Recognition of D-mannonate epimerase by a minibinder

The surface covered on this bacterial D-mannonate epimerase comprised a helical face, the edges of two β-strands, and neighbouring loops that included both ends of the chain. A 93-residue minibinder laid its sheet against the helices, set its second helix among largely nonpolar side chains, and paired its last strand with the target's strands.

Target sequence: MAIADGGELIVLAPGVDKFGEDANIDKLIRKYGYCGREKILTLVEENEDLRGNLSAAAHLIHGSSDGRFSITYCTRYLTEKEVRGACFDYIPYEEAIRMYDPEKLTDGYNTLENGERIYYISNPALGLWADRARF

Starting binder: PELLLSETESLAGITITREVYRDDNGNIVVEHTVTAPGFESTVRQTYEVDDDDEEEEELLLLPGYVPPALIAHPFGQLFPNAPLIIKPPKRRR

Co-folded model of the target and the binder:
Amino acid sequence: MAIADGGELIVLAPGVDKFGEDANIDKLIRKYGYCGREKILTLVEENEDLRGNLSAAAHLIHGSSDGRFSITYCTRYLTEKEVRGACFDYIPYEEAIRMYDPEKLTDGYNTLENGERIYYISNPALGLWADRARF
Amino acid sequence: PELLLSETESLAGITITREVYRDDNGNIVVEHTVTAPGFESTVRQTYEVDDDDEEEEELLLLPGYVPPALIAHPFGQLFPNAPLIIKPPKRRR
């Protein structure tokens, strides 16, 4: 499912406590954030730590929406400061599931009790093709 | 496969390539590749768009478009299945 410009992506991430498995990549994601493809390329040019870790740079590039749609992470273990530091919007997980209850949602289109229409993906990893050399 | 779009951007020795093509089953495939000397990272997502959803195909062809499921990828092996909610844009008028 693609998102139109100006839409919103909400990620329900109650078990997430870091932005990457590799501590060095996680540190660099926290430092620079998903701030857009063009800015990340400039940061690589200007900053030796990012130039020295192209895996981190690639993660930042692959995960940036370039402002086309907003991205909100709904977390328990990552704090608001950490999430906003990665250039995402934030909602506490317990508040998010009150609005978007995973126990009531089904894959695809849902019409909520307030009339809002949303599209739900319970397992987005099924639609991703990740670099298999790293798995 | 039929190539529909190819975009390339380079700076600082890094090249970003985004290719969109139609596979032999009629699906739209987006490949987003970052390359540099000795380095390559590709992510790919396949979209089934033959259910009268031509608007989705148009979105996938927008310059620099990043698929939503790709954005969830950074959480990796520990939390591969963070559920997603997609909301359309509100009216702009």
């Amino acid at each position: 499912m693609a998102i139109a410009d100006g839409g919103e992506l909400i990620v329900l991430a109650p078990g997430v406590d870091k932005f990457g498995e590799d501590a060095n990549i996680d540190k660099l994601i926290r430092k620079y954030g998903y701030c857009g493809r063009e800015k990340i390329l400039t940061l690589v040019e200007e900053n030796e730590d990012l130039r020295g870790n192209l895996s981190a740079a690639a993660h930042l590039i692959h995960g940036s929406s370039d402002g086309r749609f907003s991205i909100t992470y709904c977390t328990r273990y990552l704090t608001e400061k950490e999430v906003r530091g990665a250039c995402f919007d934030y909602i506490p997980y317990e508040e998010a599931i009150r609005m978007y209850d995973p126990e009531k949602l089904t894959d695809g289109y849902n019409t909520l009790e307030n009339g809002e229409r949303i599209y739900y993906i319970s397992n987005p990893a099924l639609g991703l093709w990740a670099d298999r050399a790293r798995f | 496969p039929e190539l529909l779009l190819s975009e390339t951007e380079s700076l600082a020795g890094i090249t970003i390539t985004r290719e969109v093509y139609r596979d032999d089953n009629g699906n739209i495939v987006v490949e987003h590749t970052v390359t540099a000397p000795g380095f390559e990272s590709t992510v790919r997502q396949t979209y089934e768009v033959d259910d009268d959803d031509e608007e989705e195909e148009e979105l996938l062809l927008l310059p620099g478009y990043v698929p939503p499921a790709l954005i969830a990828h950074p959480f990796g092996q520990l939390f591969p299945n963070a559920p997603l909610i997609i909301k359309p844009p509100k009216r702009r008028r």

All structures and outcomes described here were computed, and none was measured. Each mutant was made from the best design so far, the incumbent, and compared with it.

1. V34R produced a large predicted loss. In the binder's third strand, V34 had rested against target A58, I61 and H62. The mutant could not be placed reliably, but a long, charged side chain was probably ill suited to this compact, mostly nonpolar patch.

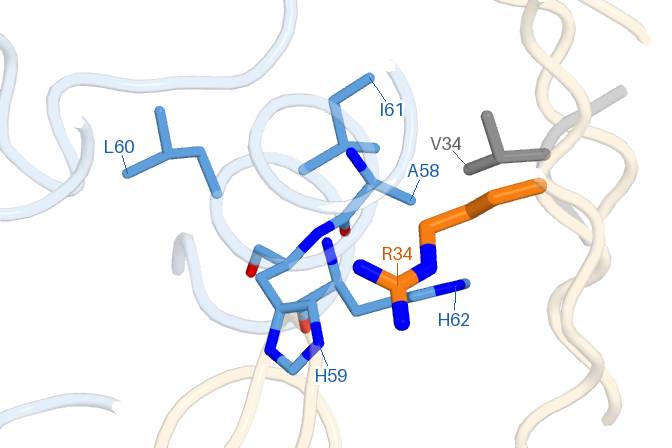
V34R laid onto the earlier pose near target A58, I61 and H62, with the old side chain gray, the new one orange and target residues blue. Here and below, any dashes link polar atoms that lie close in one sampled model; the discussion ignores those that don't recur across predictions.

2. G64S left predicted binding about the same. The loop glycine had grazed target R37, D66 and R68, and in a shifted pose serine only brushed target A2, R68 and F69. Contacts elsewhere were both made and broken, and the change was not kept.

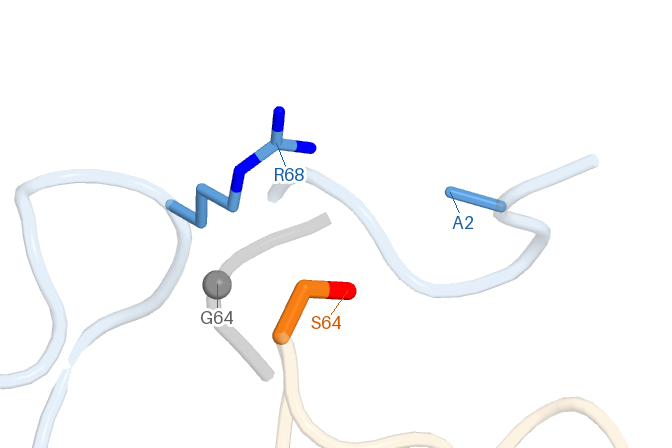
G64S near target A2 and R68, with the old binder laid onto the new pose.

3. The mutant L11F/I16M/E40F was predicted to bind far worse. Binder L11 and I16 had both met target L41, with I16 also reaching target R37 and I61, whereas binder E40 had no steady partner. Larger side chains may have disturbed the fit of sheet to helices, but no dependable pose emerged to identify a cause.

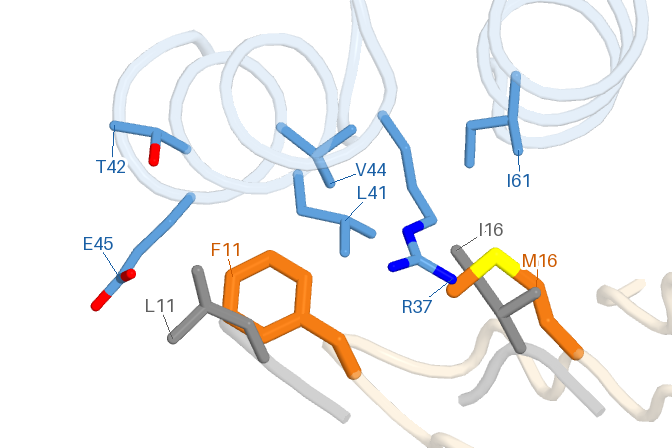
I16M and L11F beside target R37, L41, E45 and I61.

4. A82W had no appreciable predicted effect. The loop alanine had scarcely reached the target, while tryptophan lay along target A13, P14, G15 and V16. Covering more of this loop apparently offered no net benefit, and the starting design remained the incumbent.

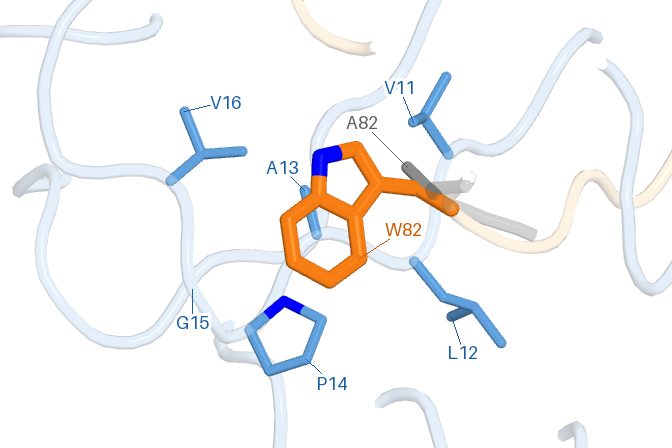
A82W beside the target segment from V11 to V16.

5. With A36L/Y65A/F79I, predicted binding was weaker. Binder Y65, in a loop, had contacted target A2, I3 and F69 and hydrogen-bonded to the I3 backbone; alanine retained almost none of this. Binder L36 made only glancing contacts, and I79 still met target V16. Removing the tyrosine was a plausible cause, although it was not isolated and the pose also moved.

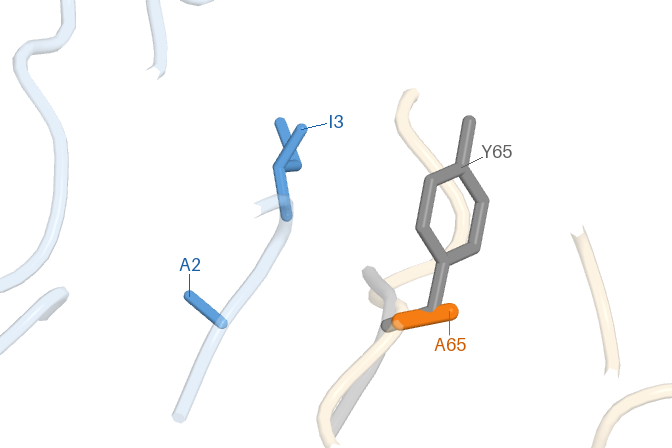
Y65A near target A2 and I3, with the old binder laid onto the new pose.

6. The predicted effect of L62I/H73S/P83T was neutral. Binder I62 reached target I3, and binder S73 met target W129. Threonine at 83 preserved the main-chain hydrogen bond to target L12, an interaction that does not require proline, and still lay against target Y120 and S122. None of the changes was retained.

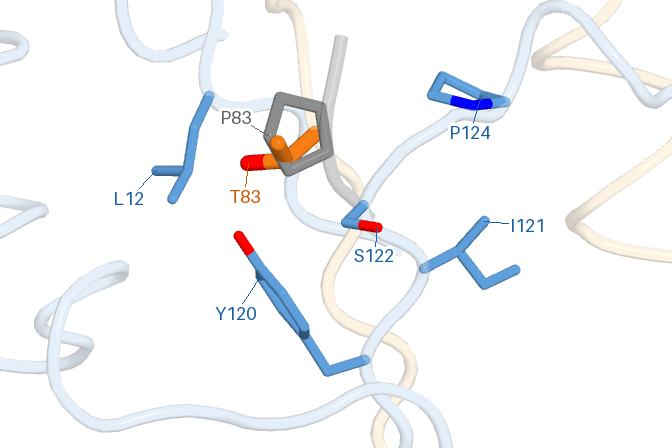
P83T among target L12, Y120 and S122.

7. H32Q/E56F gave a predicted gain and became the incumbent. In the third strand, glutamine kept the hydrogen bond to target H62 and added one to target R37, as suits an amide that can both donate and accept. In the first helix, E56 had bonded to the backbone of target M1 and A2; in the shifted pose, phenylalanine lay against R134 and F135 at the other end of the target chain. Either change, or both, could have been responsible.

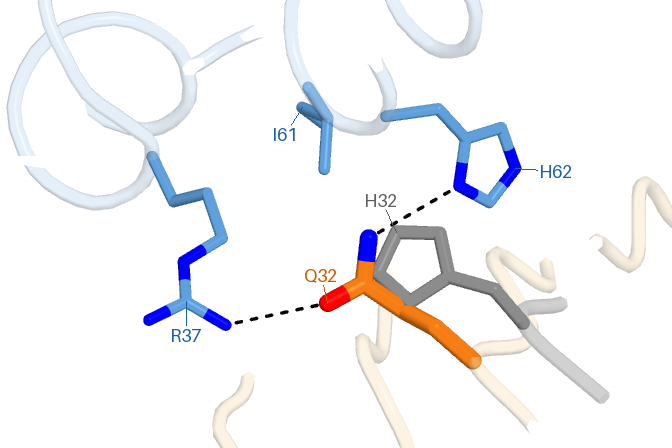
H32Q with target R37, I61 and H62.

8. V66I/P67S brought a predicted loss. Both loop positions had been marginal contacts. Isoleucine now engaged target S64 and F69, while serine only skimmed target H62. The pose moved, and binder L11 parted from target E45. Proline may have helped shape the loop before the second helix, but the paired changes left this uncertain.

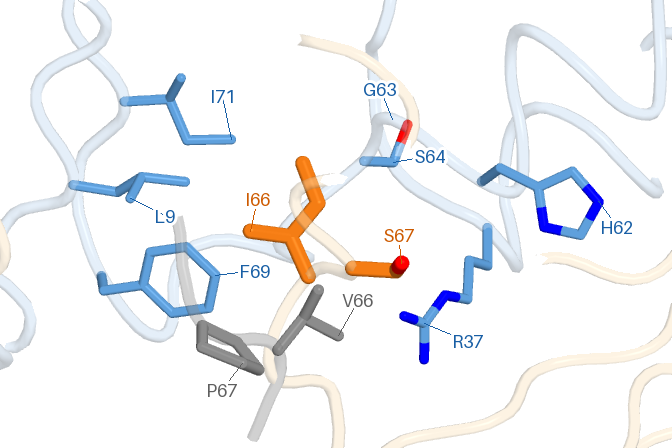
V66I/P67S near target H62, S64 and F69, with the old binder laid onto the new pose.

9. For Q32T/A82L, the predicted effect was negative. Threonine still touched target H62 but lacked glutamine's hydrogen bonds to that residue and to target R37. Leucine widened the loop's contact from target A13 to include V11 and V16, and the pose shifted. Since position 82 had already tolerated tryptophan, the lost hydrogen bonds were the likelier explanation.

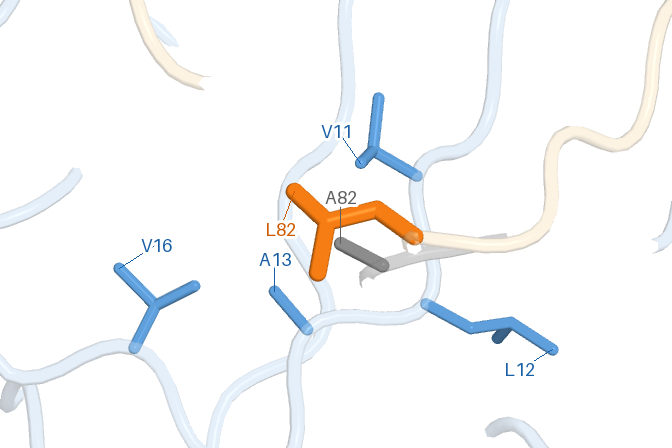
A82L beside target V11, A13 and V16.

10. I16V/Q45V made little difference to predicted binding and was set aside. In the second strand, the shorter valine gave up target R37 but held target L41 and I61, presumably the more useful partners. Binder position 45 met target A130 with either side chain.

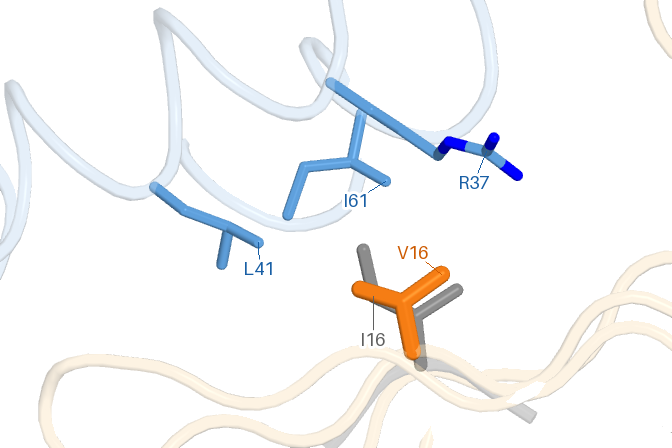
I16V with target R37, L41 and I61.

11. Predicted binding was stronger with I14L/V66I/I71V, and all three changes were carried forward. Binder I66 settled against target R37, S65, D66 and F69, where valine had made only slight contact. Binder L14 kept target L41 and V44 but released L54, and binder V71 kept target G63 and F69 but released S65. The fuller packing at 66 may have helped, yet V66I had also been part of mutant 8, so any benefit seemed to depend on the accompanying changes.

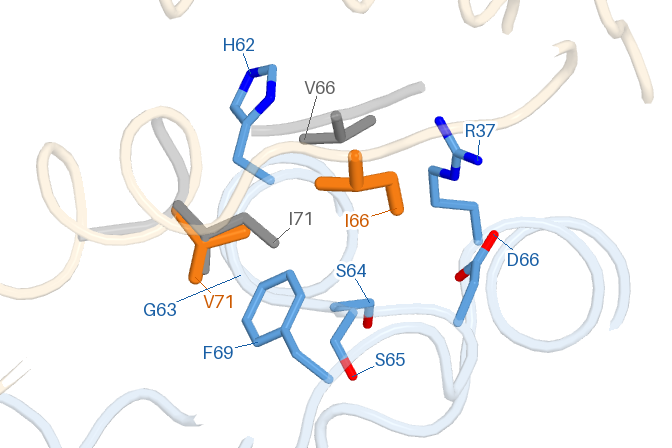
I71V and V66I near target R37, G63, S65, D66 and F69.

12. L84Y/R92K had a strongly negative predicted effect. In the last strand, binder L84 had nestled among target L9, V11, I121 and P124. Tyrosine kept the backbone bond to I121 but no longer packed against it, and the pose moved. Lysine at 92 lost arginine's contact with target I3. A bulky, polar-tipped ring probably fitted the aliphatic site poorly, though the lysine could have contributed.

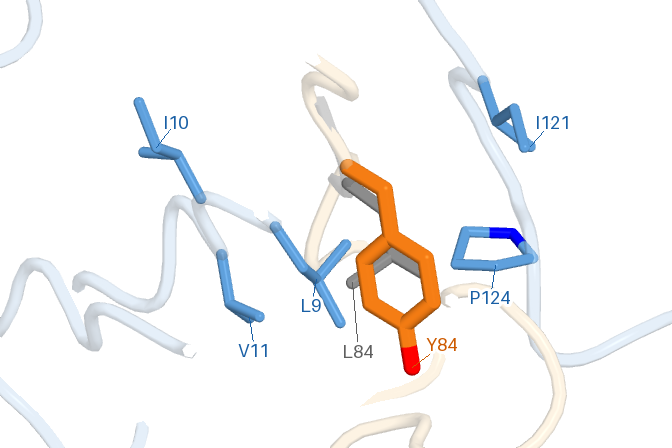
L84Y among target L9, V11, I121 and P124.

13. The P74F mutant was predicted to bind better and replaced the incumbent. Proline in the second helix had rested on target H62, whereas phenylalanine extended across target H59, H62 and G63. Here the result belonged to a single change. The broad ring probably suited the histidines and the open surface over glycine, and removing proline may also have eased the helix.

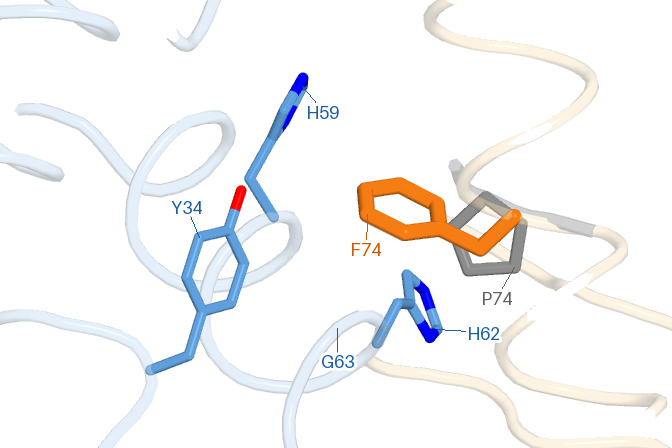
P74F beside target H59, H62 and G63.

14. V49L/F56Y/H73K yielded neither a predicted gain nor a loss. Binder L49 closed on target R134, binder Y56 added a hydrogen bond to the target F135 backbone, and binder K73 met target W129 as histidine had. Binder F75 meanwhile lost target Y34, perhaps offsetting the additions, and the incumbent stood.

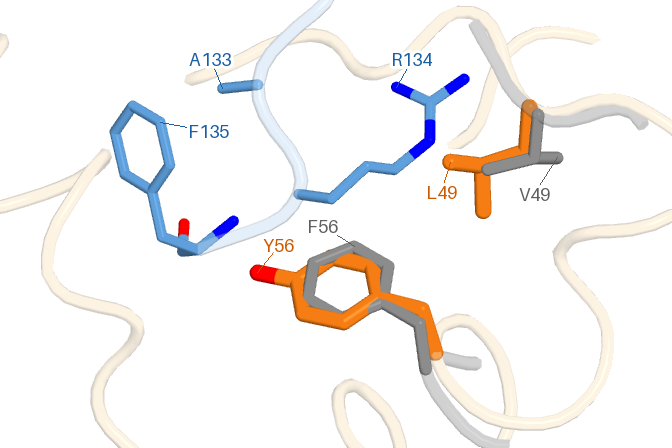
F56Y and V49L near target A133, R134 and F135.

15. Predicted binding was essentially unchanged by G64R/A82L, which was not adopted. Arginine formed a salt bridge with target E38, but the loop lost its backbone bond to target R68 while keeping that to R37. Leucine added contact with target V11, and extra bulk at 82 again brought no evident advantage.

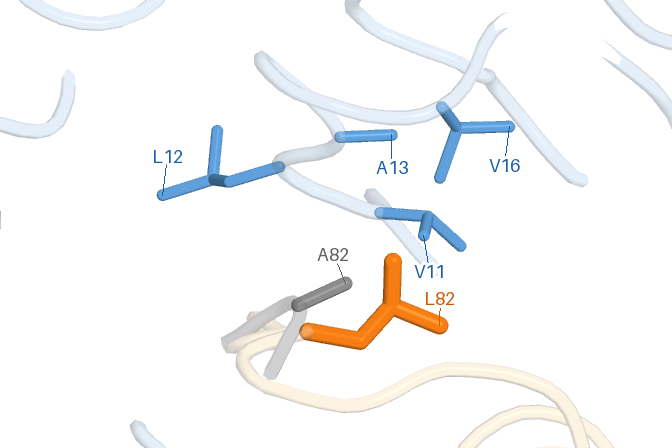
A82L with target V11, L12, A13 and V16.

16. Y65W/H73V/I85V led to a large predicted loss. Tryptophan leaned on target R68, but valine at 73 lost target W129, which histidine, serine and lysine had each contacted. Valine at 85 maintained the strand pairing with target I10 while falling short of target L12. Either loss of packing could have mattered, and a cost from the tryptophan could not be excluded.

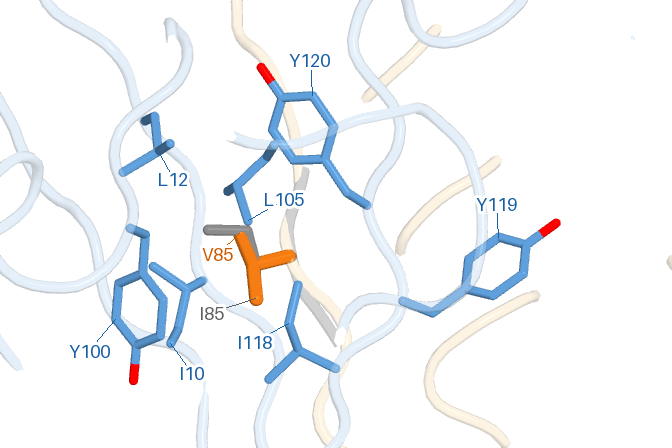
I85V among target I10, L12, Y100, I118 and Y120.

17. Y65W/G76W/P83Q was predicted to bind worse. Binder W65 hardly engaged the target, W76 in the second helix met target P124, and binder Q83 reproduced proline's contacts. These local contacts did not explain the result, although elsewhere binder I66 lost target R68 and binder L84 lost target L9.

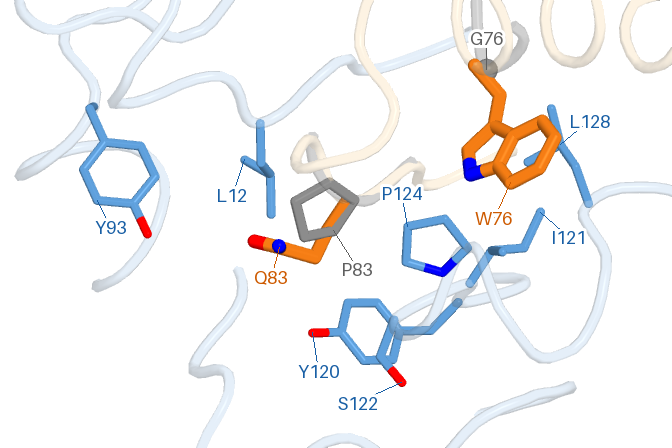
P83Q and G76W near target L12, Y120, S122 and P124.

18. I16V/Q45V, now made in the later incumbent, again left predicted binding about level. Valine at 16 retained target L41 and I61 without R37, and binder position 45 stayed at the fringe near target A130. Neither change was kept.

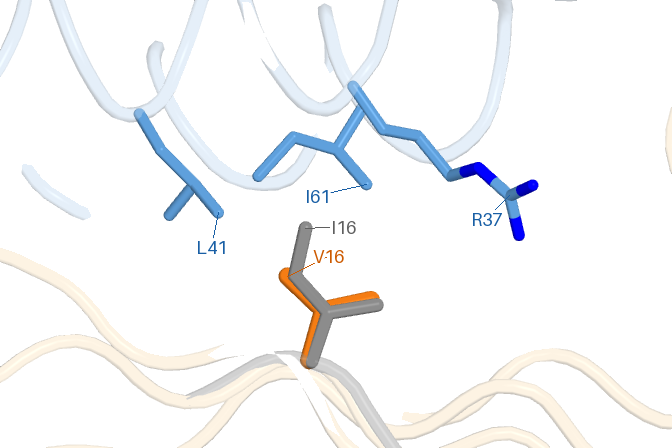
I16V beside target R37, L41 and I61.

The best design overall was mutant 13, which carried I14L/H32Q/E56F/V66I/I71V/P74F and was predicted to bind far better than the starting binder.

Final binder: PELLLSETESLAGLTITREVYRDDNGNIVVEQTVTAPGFESTVRQTYEVDDDDEEFEELLLLPGYIPPALVAHFFGQLFPNAPLIIKPPKRRR

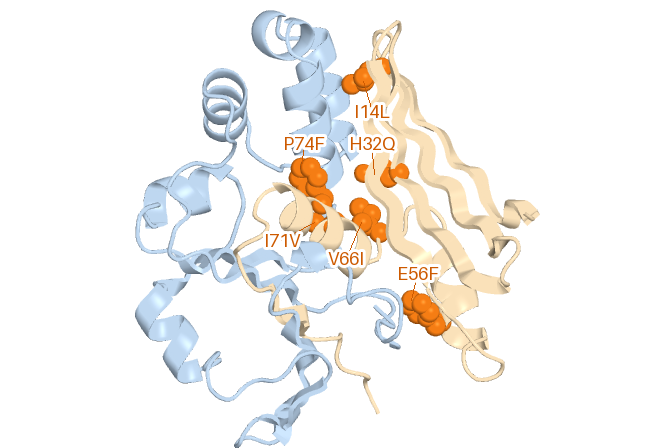
The final complex, with the target pale blue, the binder pale orange and side chains that differ from the start as orange spheres.

On the target's helical face, the predictions favored nonpolar binder residues at 11, 14, 16 and 34, covering target L41, V44, A58 and I61, beside a glutamine at 32 that bonded to target R37 and H62. The clearest single preference was for phenylalanine at binder position 74, over target H59, H62 and G63. An aromatic residue at 56 against target R134 and F135, and isoleucine at 66 with valine at 71 around target F69, were also favored, although these, like the glutamine, entered only in combinations.

Along the target's strands, the favored designs kept the backbone pairing of binder residues 83 to 87, with L84 and I85 filling nonpolar sites and K87 meeting target E8 and E116. The predictions argued against arginine at binder position 34 and, less certainly because other changes accompanied them, against tyrosine at 84, shorter side chains at 32 or 85, and replacement of binder Y65 or P67. Added bulk at 82 and a new salt bridge from 64 supplied contacts without a predicted gain.